The target was a response regulatory domain-containing protein from Massilia.

Target sequence: MDDHGQALPPRRPGRADPHLAEGRGPQGLGLRLPARRIVLKRILLVEDDPAVSYILQRYLEKAGFAVLAAGGGKEALDLFASSSIDLVVTDFRMPGMNGEELLFALRTRHPALPALIVSAYANELSLRIPGVPVLSKPVDAEALADLVNNLLLDAATVAMNKADSAG

Starting minibinder sequence: QEEEEEEEEEFRRIRREFQAILAELYRLAAKYKDSGGGPYRELKKLFDELLDAFLDADSREKLEEIYEKARRFIRELQ

The two are predicted to dock like this:
Amino acid sequence: MDDHGQALPPRRPGRADPHLAEGRGPQGLGLRLPARRIVLKRILLVEDDPAVSYILQRYLEKAGFAVLAAGGGKEALDLFASSSIDLVVTDFRMPGMNGEELLFALRTRHPALPALIVSAYANELSLRIPGVPVLSKPVDAEALADLVNNLLLDAATVAMNKADSAG
Amino acid sequence: QEEEEEEEEEFRRIRREFQAILAELYRLAAKYKDSGGGPYRELKKLFDELLDAFLDADSREKLEEIYEKARRFIRELQ
């Protein structure tokens, strides 16, 4: 059970050891494990260069996010349609559909979708889509993680404010 | 002031070059993936170790050291 043997706050009775972790949980007792049910925020990463994609995946995973990677706009649309996505990180220049066009398409279904664009030409980029910051290449891992966290927090705040206004 | 801006620009330059070197190492490792798993796994392990060291580096001198290690390794593969 307890993988760490710590005298810490109540971590699921039973033993959350890596070897034993999956045997814990409800065994017909109706117990809830709320902390274990919180799913990591899922980032859709859209990058057509496999090497850059892997590096950025590692940055995001090290920051505590789950990552789904797409090599282009079509695959990104397919993944978005079949998965729960909390934020999109996309390159701007990609063959076929560029990153801004992709974000417009995704926001048709999720109008407040948090997103950011990565570009080697951040200083010269003039976006038509609102509320999408641009991060310069080469991507700094800490800056990426901080920006993603801030966008997710802002989206939660905006959603709460809109619900209040509508009520 | 000009010296601080030049140092920051050099730091950004080194980071760009290092990321490019890592991308090249990844592509070289991918060539071995089609030939069998052993060399690919060893190269990917090295790639991950260099990436981790890069992310942990806290000075320009350390970044340059890791950068040169990566360059020497790529030359040995070619």

All structures and binding effects described here were predicted by computation rather than measured in a laboratory.

## Mutant 1: R15E+D48E

In the starting design, the first baseline, binder R15 formed a salt bridge with target D140, while binder D48 paired with target R58 and hydrogen-bonded to target Y54. The mutant's predicted classification was strongly affinity-reducing. No reliable bound structure emerged. E15 may have repelled target D140, or the longer E48 may have fitted its partners poorly.

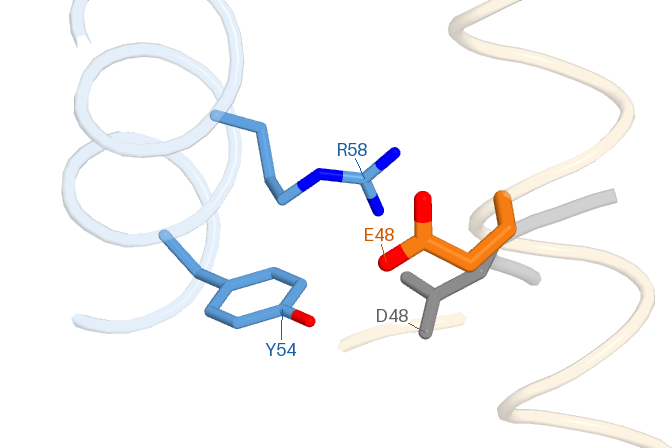
D48E near target Y54 and R58, laid onto the baseline pose, with the old side chain gray, the new one orange and target residues blue. Dashes in these pictures mark polar contacts in a single prediction; the text follows the consensus of the predictions, so the two can differ.

## Mutant 2: Y26H+L51I

Binder Y26 lay against target P50, A51 and Y54, and binder L51 against target R58. When these changes were tried, modelled binding dropped sharply. The binder's placement became uncertain. A smaller, more polar ring at 26 or a differently branched chain at 51 could have loosened the packing.

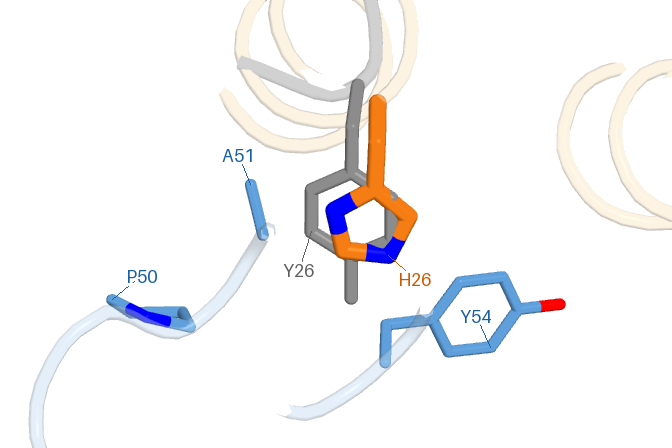
Y26H beside target P50, A51 and Y54.

## Mutant 3: L22A+F47I+D48G

Binder L22 grazed target I55, binder F47 covered target Y54 and I55, and binder D48 held target Y54 and R58. The prediction was a far worse binder, with no dependable pose. All three side chains shrank, probably sacrificing hydrophobic packing and a charge pair, and glycine may also have destabilized helix 2.

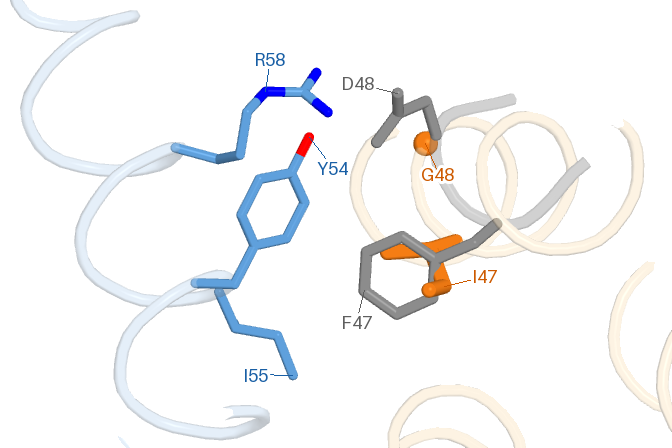
F47I+D48G laid onto the baseline pose, with target Y54, I55 and R58.

## Mutant 4: R16A+F54L

Binder R16 rested on target P138, and binder F54 brushed target Y59. The pair was classified as affinity-reducing in the model. The new contacts could not be assigned, but shortening either side chain plausibly uncovered a target ring.

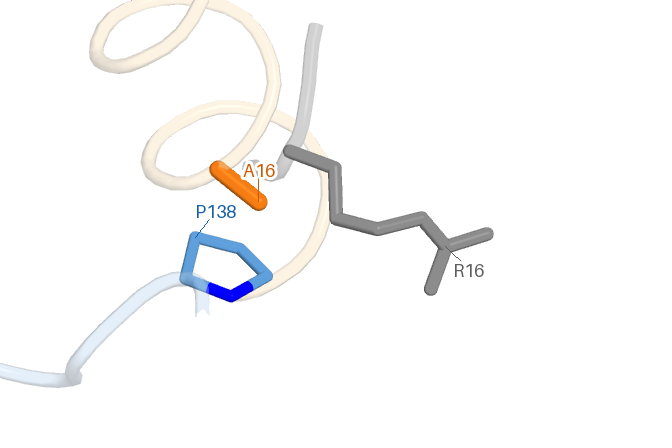
R16A beside target P138.

## Mutant 5: Q19L+Y26M+D48Y

Binder Q19 hydrogen-bonded to target Y59 and leaned on target P138. Binder Y26 covered target P50, A51 and Y54, and binder D48 engaged target Y54 and R58. With all three replaced, predicted binding fell steeply, and no clear pose remained. Leucine's side chain cannot hydrogen-bond, methionine has no ring and tyrosine has no charge, so any of these losses could have mattered.

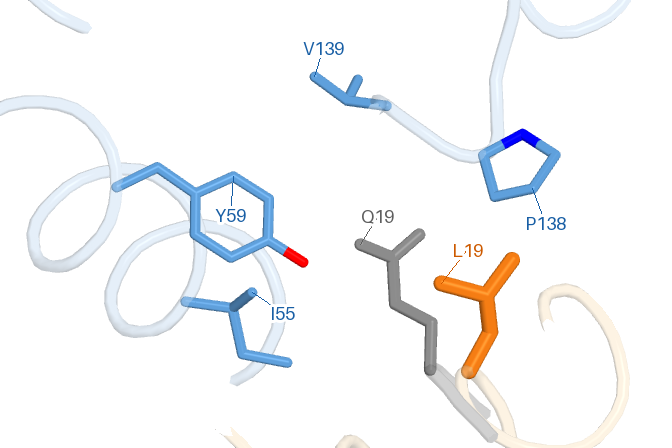
Q19L laid onto the baseline pose, with target I55, Y59, P138 and V139.

## Mutant 6: R15H+A23E+F54I

Binder R15 paired with target D140, binder A23 skimmed target A51 and I55, and binder F54 lightly met target Y59. The prediction was essentially no change in binding, and the baseline stayed.

E23 settled against target A51 and V52, while H15 and I54 made no lasting contact. Binder K44 and D48 lost their hydrogen bonds to target Y54. Added packing at 23 may have offset the losses; the salt bridge from R15 appeared dispensable in this combination.

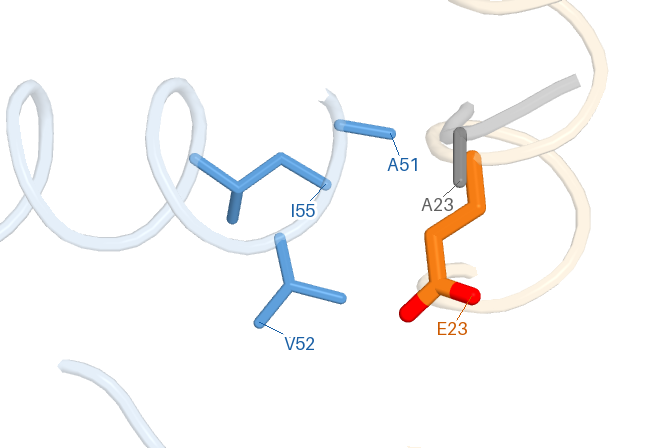
A23E beside target A51, V52 and I55.

## Mutant 7: I14L+I74L

Neither binder I14, in helix 1, nor I74, in helix 3, consistently touched the target. The computed classification was affinity-enhancing, and the mutant became the baseline. Neither leucine made steady target contact, so the interface did not explain the gain. Leucine favors helices more than isoleucine does and may have steadied the fold.

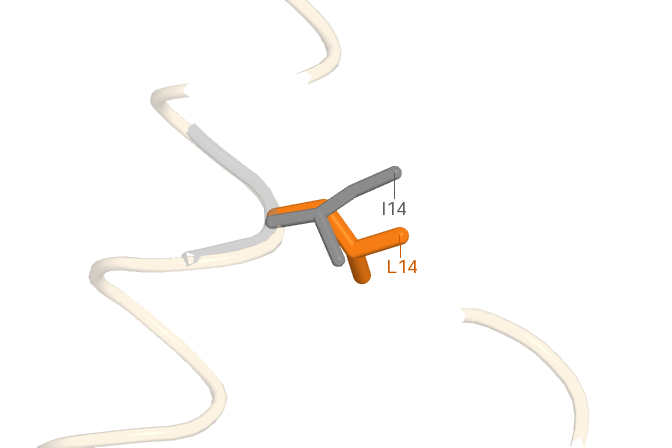
I14L, with the old binder laid onto the new pose and no target residue near enough to draw.

## Mutant 8: L51Q+R60N

Binder L51 pressed against target R58, whereas binder R60, in helix 3, had no regular target partner. On trying the pair, the model showed a large drop in binding and could not place the binder reliably. Since isoleucine at 51 had also accompanied a large loss, both leucine's shape and its nonpolar character may have mattered, though neither change was isolated.

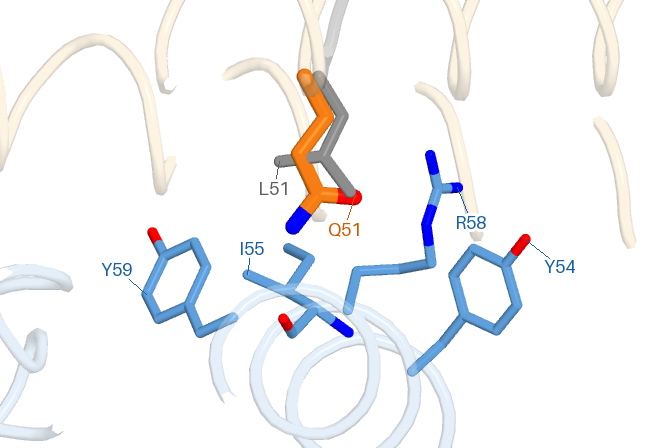
L51Q laid onto the baseline pose, with target Y54, I55, R58 and Y59.

## Mutant 9: A23V+Y26F+A30L

Along binder helix 1, A23 just reached target A51 and I55, Y26 covered target P50, A51 and Y54, and A30 made no stable contact. The result was a better predicted binder, and all three changes entered the baseline.

V23 nestled against target I55, F26 kept target A51 and Y54, and L30 grazed target P50 and A51. Together they probably gave this largely nonpolar patch a fuller hydrophobic partner while preserving the aromatic ring at 26.

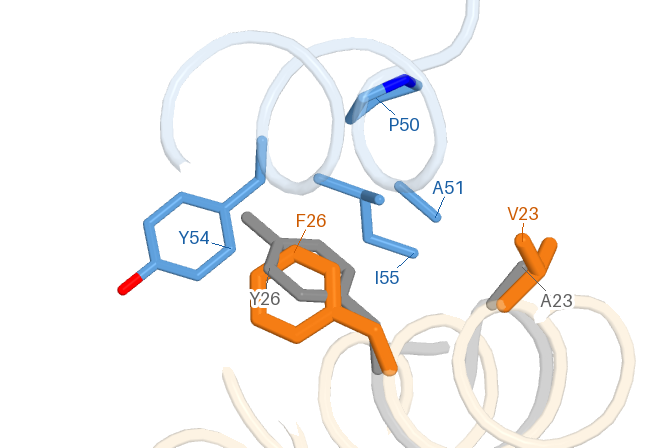
A23V+Y26F beside target P50, A51, Y54 and I55.

## Mutant 10: R27S+L55M

Binder R27 formed a salt bridge with target D49, and binder L55 lay on target Y59 and K62. The mutant was predicted to be affinity-enhancing and became the baseline.

S27 gave up the bridge and only brushed target A51, while M55 reached target R58 as well as Y59 and K62. Binder V23 gained contact with target V52, and binder L51 with target I55. Flexible methionine, smaller serine or both may have let the helices seat more closely.

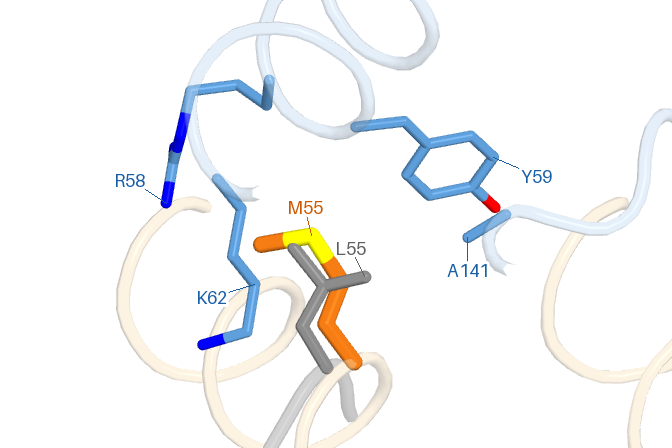
L55M beside target R58, Y59, K62 and A141.

## Mutant 11: A53E+F54H

Binder A53 had no persistent target contact, and binder F54 now rested on target Y59. With these changes, modelled binding dropped, and the baseline was retained. H54 stayed against target Y59 and added a hydrogen bond to it, binder F26 gained target P50, and E53 found no target partner. The cost of shielding polar histidine from water may have outweighed the new bond.

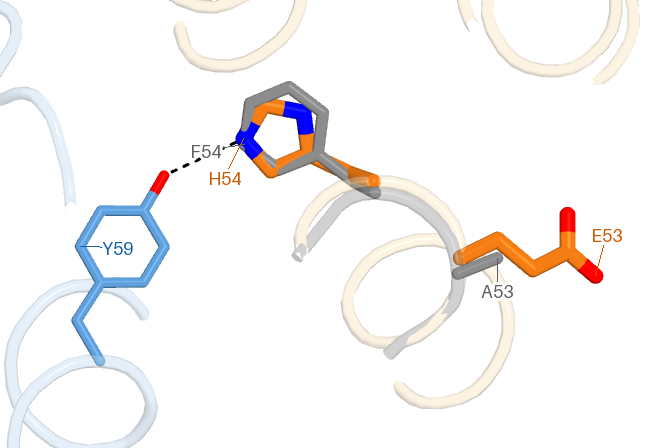
A53E+F54H shown with target Y59.

## Mutant 12: R15L+F26L

Binder R15 paired with target D140, and binder F26 sat against target A51 and Y54. The model returned a far worse binder.

L15 touched target P138 and D140 without a charge pair, and L26 kept the ring's partners. Binder V23, however, exchanged target V52 and I55 for A51, and binder Q19 lost its packing against target Y59. Removing the ring, the charge or both may have shifted helix 1.

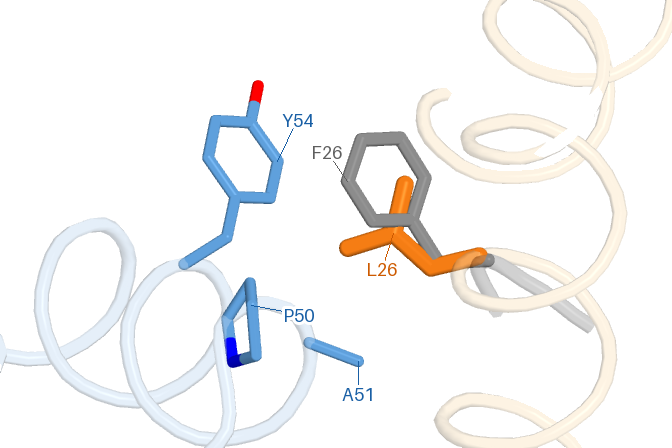
F26L with target P50, A51 and Y54, the old binder laid onto the new pose.

## Mutant 13: L25I+F54H

Binder L25 made no sustained target contact, while binder F54 leaned on target Y59. The predicted classification was strongly affinity-reducing.

H54 hydrogen-bonded to target Y59 but no longer lay against it. Binder F26 gained target P50, but binder V23 lost target V52 and I55, and binder D48 lost packing against target Y54. Although I25 stayed off the interface, its branching near the backbone may have disturbed helix 1.

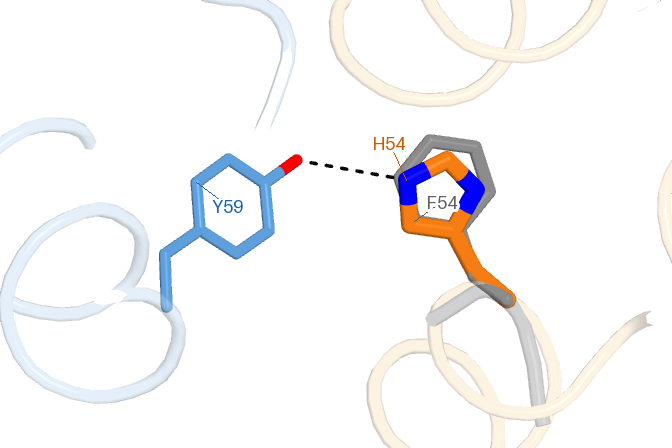
F54H beside target Y59.

## Mutant 14: F11K+A20I

Neither binder F11 nor A20 steadily engaged the target. When both were changed, computed binding declined. I20 only skimmed target P138 and K11 gained no partner, leaving the loss unexplained by contacts. F11 may have supported the binder's own fold.

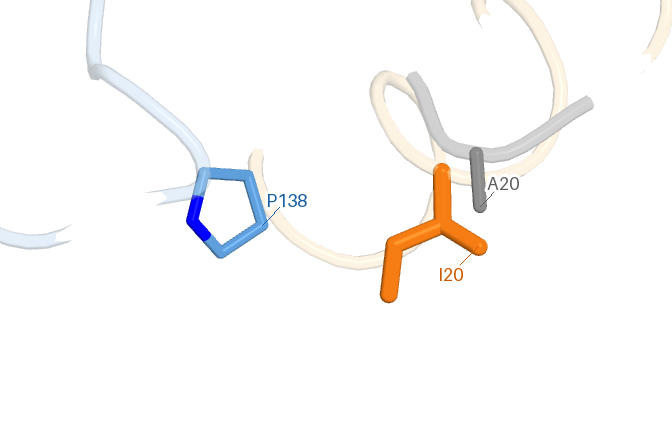
A20I beside target P138.

## Mutant 15: S27K+F54H

Binder S27 lightly touched target A51, and binder F54 rested on target Y59. The outcome was a worse predicted binder.

K27 restored the salt bridge to target D49 and lay against target A51, while H54 remained on target Y59. Binder R15 added a bridge to target E142, and binder Q19 reached target I55. More contacts thus brought no advantage. Every mutant containing F54H fared worse, suggesting that histidine suited this site poorly, although it was never tested alone.

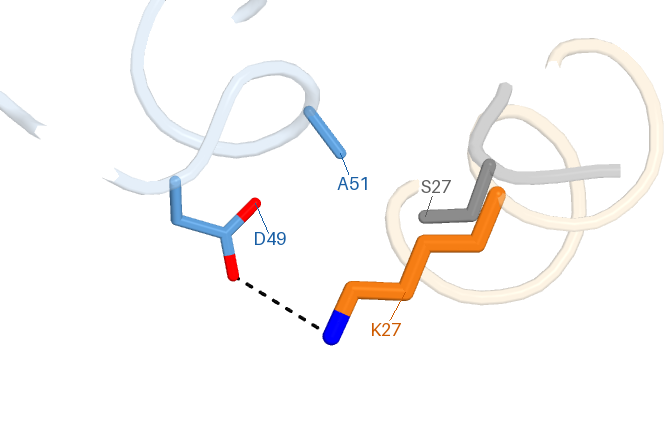
S27K beside target D49 and A51.

## Mutant 16: L28I+D34R

Binder L28, in helix 1, and D34, in a loop, had no steady target partners. The mutant was classified as affinity-neutral by prediction and was not carried forward. Neither new residue gained a lasting contact, which probably explained why even a charge reversal was tolerated.

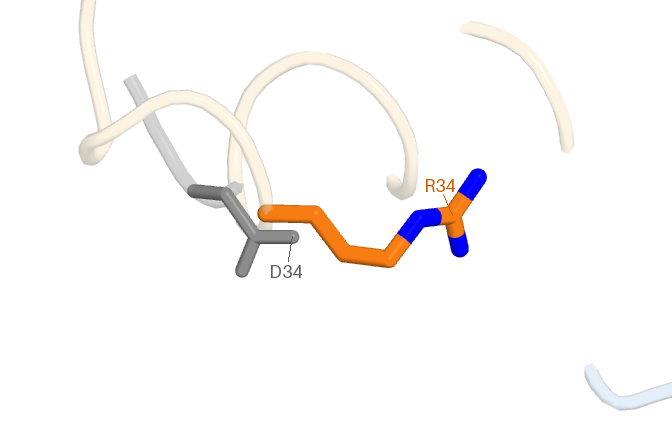
D34R, with no target residue near enough to draw.

## The final design and the target's preferences

Mutant 10 was the best design overall. It carried I14L+A23V+Y26F+R27S+A30L+L55M+I74L and was predicted to bind far better than the start, in a confidently modelled complex.

Final sequence: QEEEEEEEEEFRRLRREFQAILVELFSLALKYKDSGGGPYRELKKLFDELLDAFMDADSREKLEEIYEKARRFLRELQ

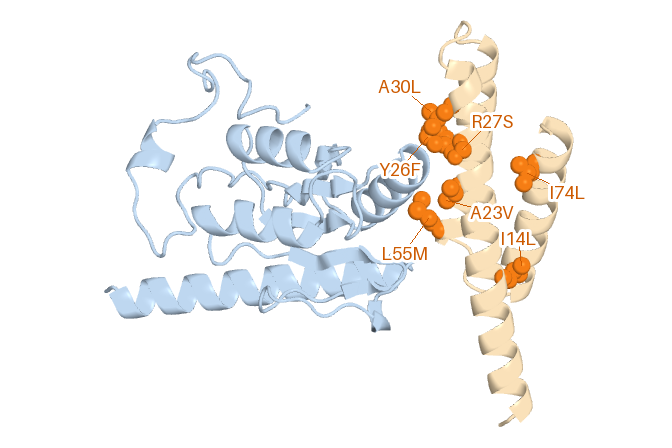
The final complex, with the target pale blue, the binder pale orange and side chains that differ from the start as orange spheres.

The predictions favored a hydrophobic binder face over the target helix spanning P50 to K62. That meant aromatic F26 and F47 against target Y54, aliphatic V23 and L51 against target I55, L30 on target P50, F54 on target Y59, and flexible M55 across target R58, Y59 and K62.

Around this face, they favored complementary polar groups: acidic binder D48 and D52 for target R58, binder D56 for target K62, and basic binder R15 for target D140, with binder R16 lying on target P138. Binder K44 and D48 supplied hydrogen bonds to target Y54, and binder Q19 to target Y59 and the V139 backbone. Away from the interface, the leucine pair at binder 14 and 74 was preferred.

Because changes always came in groups, individual preferences remained inferences. Within that limit, the predictions argued against histidine at binder 54, losing the six-membered ring at 26 or 47, replacing D48 or L51, and pursuing extra salt bridges or hydrogen bonds at the expense of hydrophobic fit.